The target was a bacterial DUF4926 domain-containing protein.

Target sequence: MNEDIHLLDVVALTENIPDRGLLRGQVGTVVESLGPDVFEVEFVDNDGRTYATVPLKKHQLLVLHYQPA

Starting minibinder sequence: MMSAAAREARRKELIRAFFQRAGESFNDFLRARGEPESSLFAELEEYYVTGDSSDEEVLDTADAGIAMMARLGMNTRLVRLLRGALERQLAKLR

Computed backbone of the complex, before any changes:
């Protein structure tokens, strides 16, 4: 069951966030719950540097799960 | 400024979350192979949440777990993302 979003879930954006320069499909990690429908999400570049930390609503996020190799 | 008690509560929350997410991923891998679920990460969660281990000890255990997953043939990309996030969030509390 993956309807709920939890701390340290890895998530993808379901839509663009143009005023933050974020694109659908970009991957981040939930670093805080700010409310029942709102989560603080950290986006890092390939060097491991944080380039955005953004409050996002549940419908803007898709939880990613392990996939077999 | 967070109190020491609040920092420790947040620290334990992060450690718990890491082992829970890592355990979910590991058990997804095991189920895909037709193997029974493992309680290893739940046991590690309890150990590190109820103890007084340093951040370094927690992260060393996370790295050992990732190495074990890799030796078993698991794709560890998701868990490595979790490990990076854990380290960065713990660093903010120091």
């Amino acid at each position: 069951m993956n309807e709920d979003i939890h701390l340290l879930d890895v998530v993808a954006l379901t839509e663009n966030i143009p005023d933050r320069g974020l694109l659908r499909g970009q991957v981040g990690t939930v670093v805080e719950s700010l409310g029942p429908d709102v989560f603080e999400v950290e986006f890092v570049d390939n060097d491991g540097r944080t380039y955005a930390t953004v409050p996002l609503k549940k419908h803007q996020l898709l939880v990613l799960h392990y996939q077999p190799a | 400024m967070m109190s020491a008690a609040a920092r420790e509560a947040r620290r334990k929350e992060l450690i718990r979350a890491f082992f829970q997410r890592a355990g979910e991923s590991f058990n997804d891998f095991l189920r895909a192979r037709g193997e029974p679920e493992s309680s290893l990460f739940a046991e590690l969660e309890e150990y590190y949440v109820t103890g007084d281990s340093s951040d370094e000890e927690v992260l060393d255990t996370a790295d050992a777990g990732i190495a074990m997953m890799a030796r078993l043939g698991m794709n560890t990309r998701l868990v490595r993302l979790l490990r990076g996030a854990l380290e960065r969030q713990l660093a903010k509390l120091r």

All structures and outcomes here were computed, and no affinity measurement backs them.

## Variant 1: A85->N

The substitution A85->N, in helix 4 of the binder, ranked far below the starting design, which remained the baseline. The alanine had rested against T29 on a target strand. With asparagine, the complex could not be modelled reliably, so there were no new contacts to compare. One plausible reading is that the space over T29 suited a methyl group and could not accommodate a larger amide in need of hydrogen-bond partners.

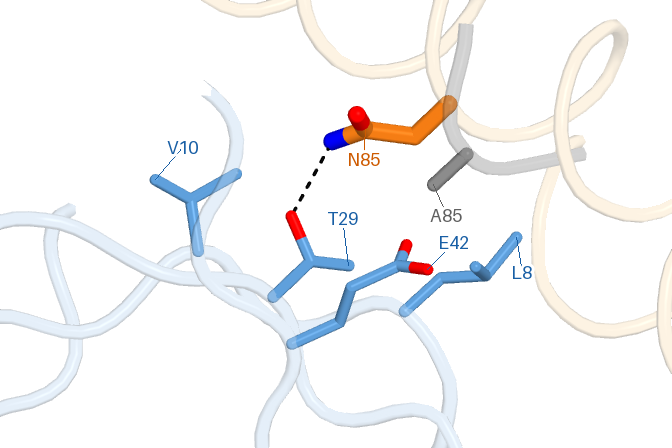
The binder's A85->N substitution, with the old side chain in gray, the new one in orange, and target residues L8, V10, T29 and E42 in blue. Dashes in these pictures mark polar contacts in a single prediction; the discussion ignores those that don't recur across predictions.

## Variant 2: L14->I/F29->Y/L81->N

L14->I/F29->Y/L81->N underperformed the baseline in silico and was not kept. In binder helix 1, L14 had packed against target L7, whereas isoleucine only grazed L7 and L8. Binder F29 had lain against target Y66, but tyrosine found no stable partner. In helix 4, replacing L81 with polar asparagine reduced its packing on target V10 to glancing contact with V10 and T29. Hydrophobic contact thinned at every substituted site, which probably explains the decline, though no single substitution could be blamed.

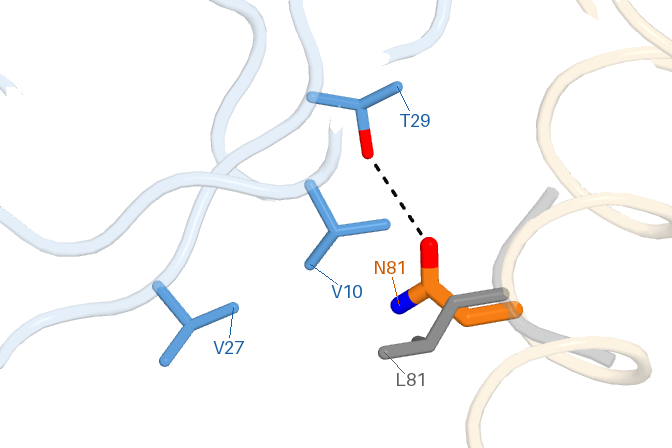
Binder L81->N beside target V10, V27 and T29.

## Variant 3: Q89->I

Q89->I, in helix 4, was predicted to impair binding severely, and the baseline stood. The glutamine had packed against target V31, while the isoleucine variant gave no trustworthy placement on the target. A hydrophobic residue might seem a natural partner for valine, but isoleucine branches close to the backbone and may have fitted poorly where flexible glutamine could adapt.

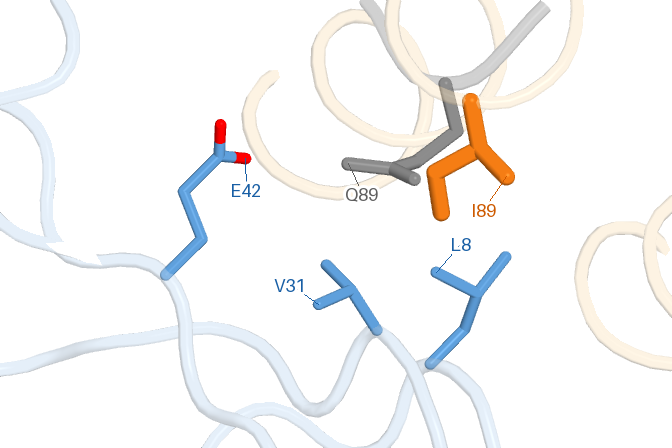
Binder Q89->I with target L8, V31 and E42.

## Variant 4: L86->F

The helix 4 substitution L86->F ranked higher and became the new baseline. Leucine had made no consistent contact with the target, but phenylalanine packed against target L8, a residue already met by binder A17 and R21. The larger ring probably bridged a gap that leucine could not. Nearby, binder L82 lost its packing on target V10, without cancelling the gain.

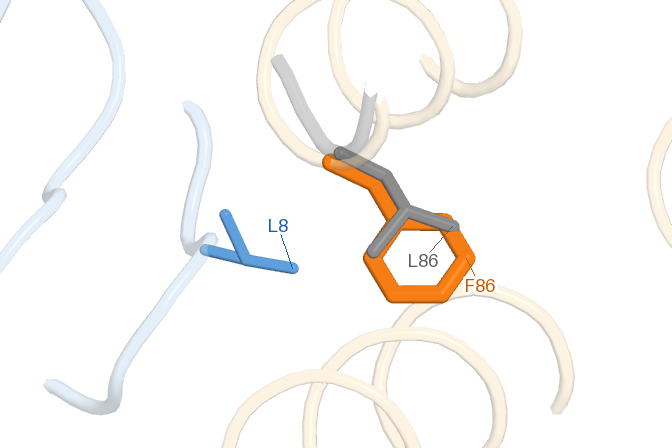
Binder L86->F next to target L8.

## Variant 5: N75->D/L82->A/R94->Q

Added to the F86 design, N75->D/L82->A/R94->Q was predicted to be advantageous, and all three substitutions were carried forward. In helix 4, L82 had packed on target L8, and alanine only brushed L8, V10 and T29. Binder loop residue 75 skimmed target Y66 both before and after, and terminal residue 94 had no lasting contact in either form.

The contacts did not explain the gain. A smaller residue 82 may have eased crowding beside F86, or the more negative overall charge may have mattered, but neither effect was isolated.

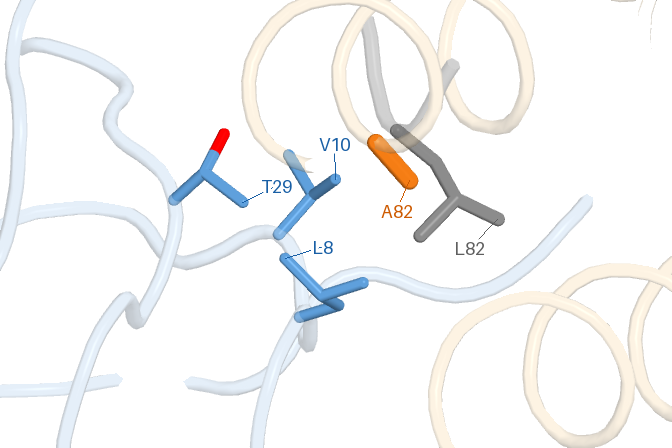
Binder L82->A facing target L8, V10 and T29.

## Variant 6: L14->A/F18->Y/L78->M

L14->A/F18->Y/L78->M ranked much lower than the baseline and was dropped. Shortening L14 in helix 1 replaced its packing on target L7 with marginal contact at L7 and L8, and binder R21 no longer lay against target H6. Binder residue 18 stayed at the fringe of target L8, while M78 in helix 4 kept leucine's target partners, V10, L64 and H65. The visible losses pointed to looser packing along the target's H6 and L7 loop, although a cost from the more flexible methionine could not be excluded.

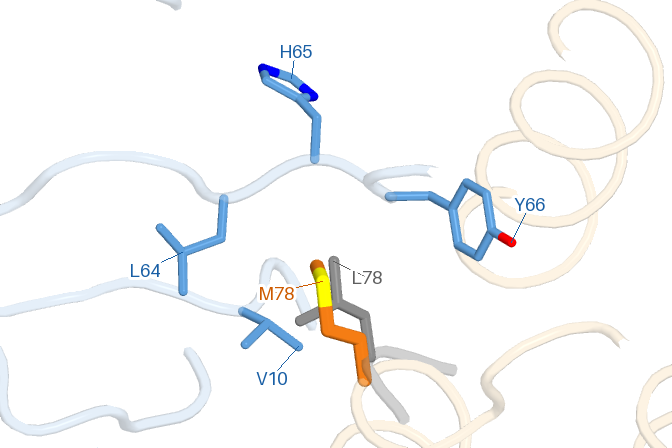
Binder L78->M among target V10, L64, H65 and Y66.

## Variant 7: F18->Y

On its own, F18->Y was predicted to be tolerated, ranking about level with the baseline, which kept F18. Either ring made only slight contact with target L8, so the added hydroxyl changed little at the interface. This suggested that the large drop in variant 6 came from L14->A, L78->M or the combination of changes.

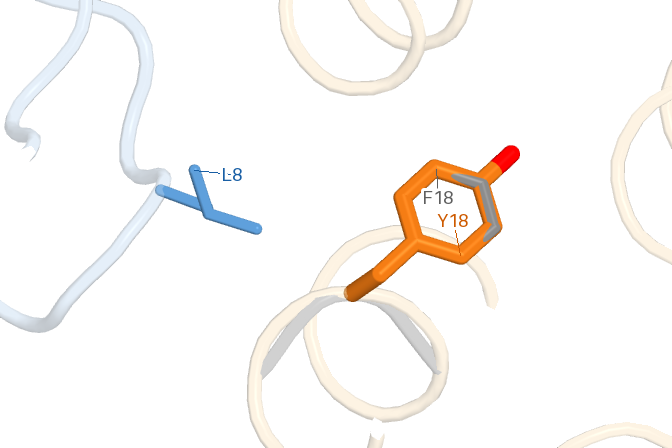
Binder F18->Y near target L8.

## Variant 8: D28->A

D28->A, in helix 1, left the ranking essentially unchanged and was not adopted from this variant. Alanine packed against target Y66, as aspartate had. The contact with this loop tyrosine therefore seemed to need only the part of the side chain nearest the backbone, with little net contribution from the carboxylate.

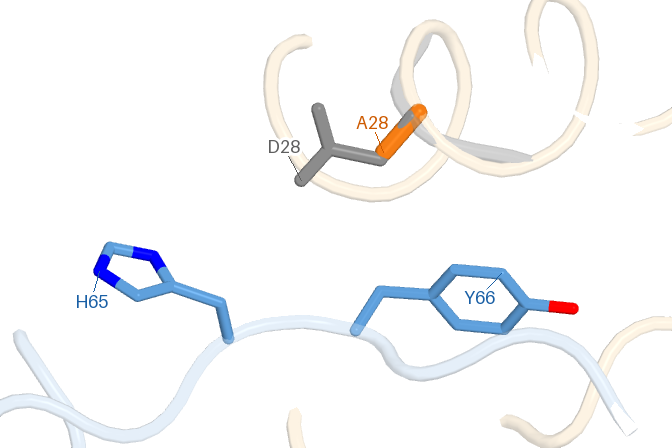
Binder D28->A alongside target H65 and Y66.

## Variant 9: F29->Q

The helix 1 substitution F29->Q was expected neither to help nor to hurt, so the baseline was retained. Glutamine preserved the packing on target Y66. Around it, binder D75 took over from M74 in packing against that tyrosine, and binder R21 lost its packing on target H6. An aromatic ring was apparently unnecessary at position 29. The H6 contact also looked dispensable, making it a weak explanation for variant 6.

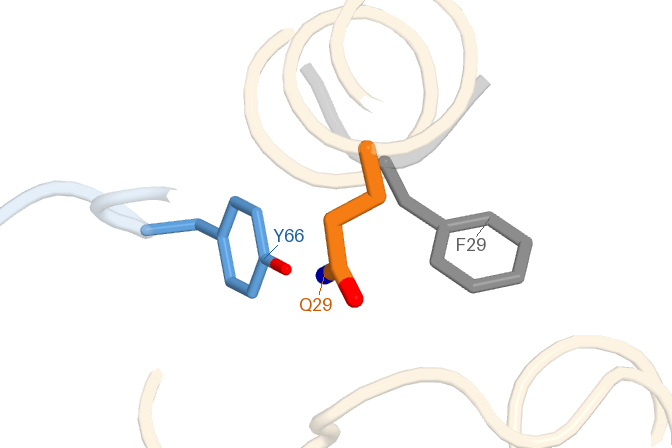
Binder F29->Q with target Y66.

## Variant 10: D28->I/A32->I/Q89->F

D28->I/A32->I/Q89->F was predicted to be damaging and was set aside. In helix 1, I28 still packed on target Y66, and I32 reached Y66 as well as alanine's partner, P68. In helix 4, F89 kept the contact with target V31 and added target E42.

Packing thus broadened while the rank fell, and the contacts alone did not say why. A nonpolar ring beside the E42 carboxylate may have been unfavorable, or the branched isoleucines may have suited the helix poorly. As in variant 3, a design with a hydrophobic residue 89 fared worse, though here the cause was not isolated.

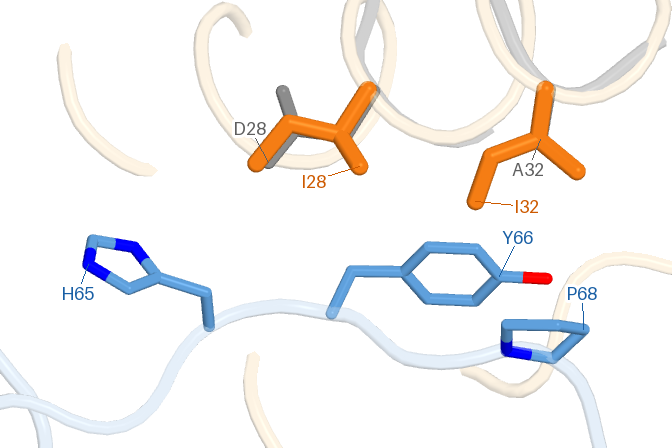
Binder D28->I/A32->I with target H65, Y66 and P68.

## Variant 11: R10->F/R21->V/F29->D

R10->F/R21->V/F29->D, all in helix 1, underperformed by a wide margin in silico, leaving the baseline in place. Binder R10 had hydrogen-bonded to the backbone of target V31; phenylalanine packed on target L7 instead. Binder R21 had formed a salt bridge with target D9, hydrogen-bonded to the L7 backbone, and packed along H6, L8 and D9. Valine retained only the L8 packing. Binder D29 had no stable contact, and D75 again replaced M74 against target Y66.

Neither hydrophobic side chain could supply arginine's charge or hydrogen bonds. That loss was a likely cause, but it could not be separated from the change at position 29.

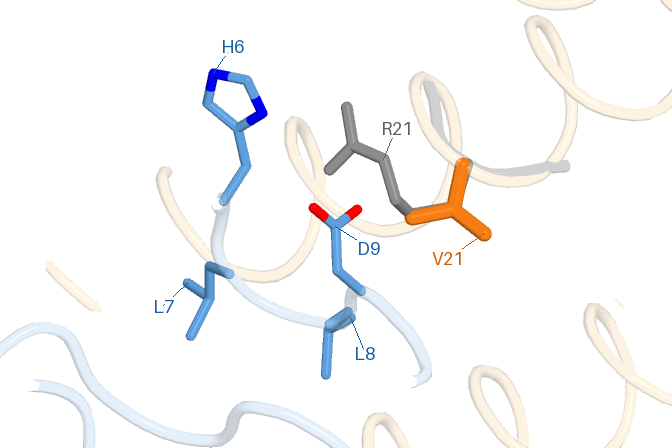
Binder R21->V opposite target H6, L7, L8 and D9.

## Variant 12: F18->I/A85->N/R88->Y

With F18->I/A85->N/R88->Y, the design ranked far lower, and nothing was carried forward. In the baseline, binder F18 had grazed target L8, A85 had sat against target T29, and R88 had packed on target E42 and formed a salt bridge with it. No dependable model of the new complex emerged. A85->N alone had done the same in variant 1 and may have sufficed here. Tyrosine could not have kept the salt bridge, but the cost of that remained unknown.

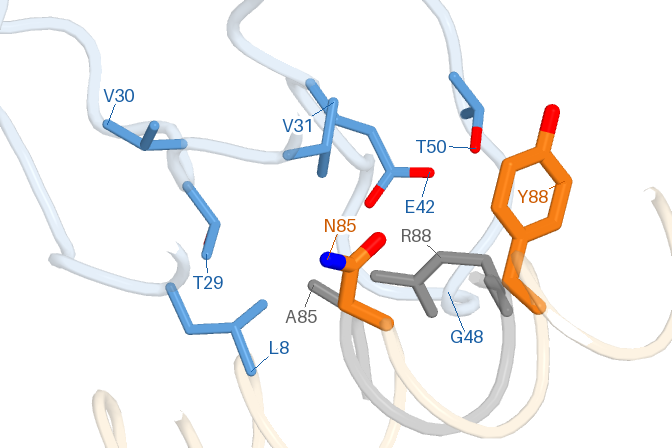
Binder A85->N/R88->Y laid onto the earlier design's pose, with target residues including T29, V31, E42 and T50.

## Variant 13: D28->A/Y47->K/S53->A

D28->A/Y47->K/S53->A outperformed the baseline in silico and replaced it. Binder A28 maintained the packing on target Y66. Residue 47 in helix 2 and residue 53 in a binder loop had no persistent target contact before or after, so the contacts offered no explanation. Since D28->A alone had been neutral, the gain presumably involved one or both of the other substitutions, perhaps through the binder's own fold or surface charge.

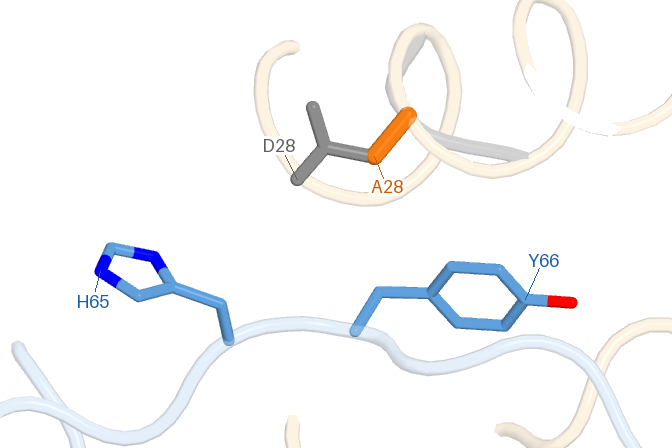
Binder D28->A beside target H65 and Y66.

## Variant 14: R10->V/R21->Q/A28->H

The helix 1 combination R10->V/R21->Q/A28->H was expected to hurt binding greatly and was not retained. Binder V10 lost the hydrogen bond to the target's V31 backbone and found no steady alternative. Q21 hydrogen-bonded to the backbone of target L8, but gave up arginine's packing, its bond to L7 and its salt bridge with D9.

Other changes looked helpful: binder H28 packed on target Q67 as well as Y66, binder D75 packed on Y66, and binder E24 no longer sat near the like-charged target D9. They did not compensate. Together with variant 11, this suggested that at least one of the two arginines was important.

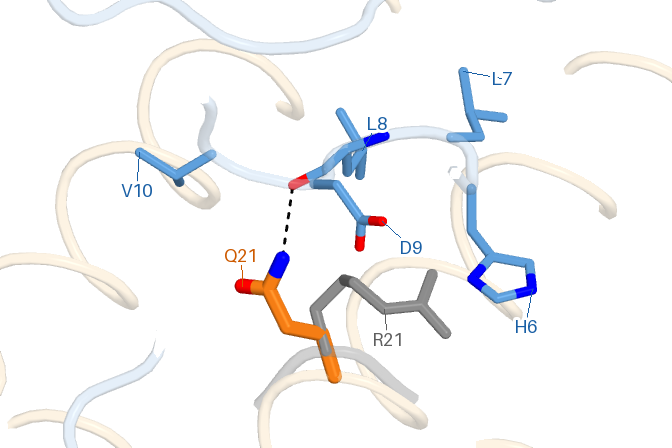
Binder R21->Q with target H6, L7, L8, D9 and V10.

## Variant 15: A17->L/F18->V/L81->I

A17->L/F18->V/L81->I was predicted to be highly damaging, so the baseline held. The substituted residues kept their target partners: L17 packed on L7 and L8, V18 lightly touched L8, and I81 packed on V10.

The differences lay elsewhere along helix 1. Binder R10 gained packing on target L7 and a salt bridge with E32, binder L14 reached target L8, and binder E24 was no longer close to target D9. However, binder R21 stopped packing on L8 and D9. Extra bulk at position 17 may have shifted the helix, although the two new beta-branched residues could also have disturbed the fold.

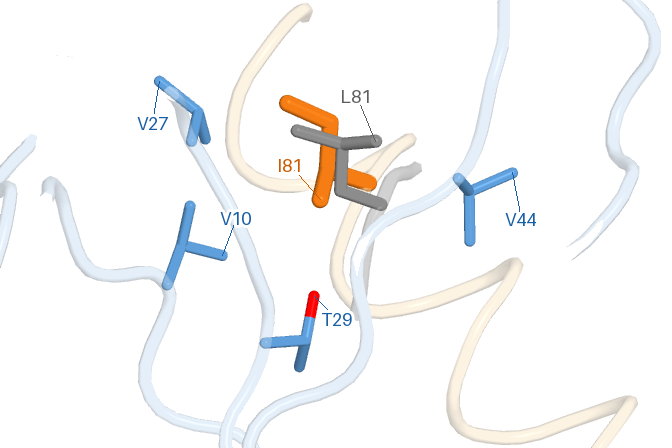
Binder L81->I among target V10, V27, T29 and V44.

## Variant 16: F86->M

F86->M, in helix 4, ranked about the same as the baseline, and phenylalanine stayed. Methionine only skimmed target L8, where the ring had packed against it. Close packing there thus appeared unnecessary in this background, and the L8 contact may not have been the whole reason for the gain in variant 4.

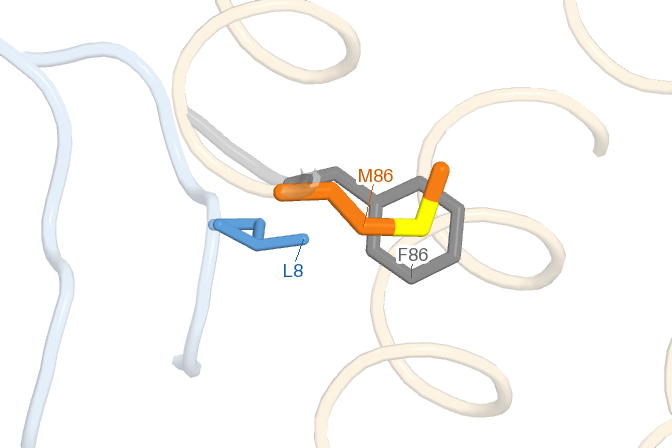
Binder F86->M next to target L8.

## The resulting design

The best design was variant 13, which ranked far above the start. It combined L86->F, N75->D/L82->A/R94->Q and D28->A/Y47->K/S53->A, and its interface was predicted with confidence.

Final sequence: MMSAAAREARRKELIRAFFQRAGESFNAFLRARGEPESSLFAELEEKYVTGDASDEEVLDTADAGIAMMARLGMDTRLVRLARGAFERQLAKLQ

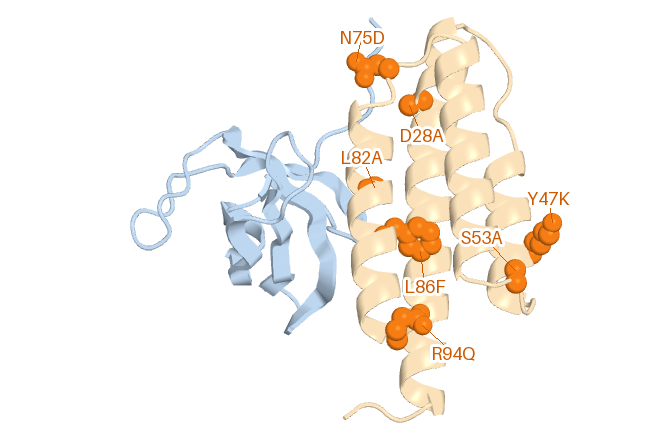
The whole final complex, with the target in pale blue, the binder in pale orange, and side chains that differ from the start as orange spheres.

## What the target wants from a binder

The predictions favored an interface carried by helices 1 and 4. On helix 1, binder E13, L14 and A17 covered target L7, with A17 also meeting L8. They were flanked by R10, bonded to the target's V31 backbone, and R21, bonded to the L7 backbone and D9. Designs that replaced both arginines, shortened L14 to alanine or enlarged A17 ranked far lower. Those changes always came in combinations, so the evidence supported preserving the arrangement as a whole.

On helix 4, the favored pattern was leucine at 78 and 81 over target V10, a small alanine at 85 against T29, a positive R88 beside E42, and glutamine at 89 against V31. Position 86 did better with phenylalanine than leucine and later accepted methionine. The clearest substitutions to avoid were A85->N and Q89->I, each predicted to be severely damaging alone.

The patch facing target Y66 and P68 was more permissive, accepting alanine at binder position 28 or glutamine at 29, and peripheral position 18 accepted tyrosine. Additional hydrophobic contact was no guarantee of a higher rank. The predictions instead favored keeping the arginines and the small, closely fitting side chains while varying the residues around them.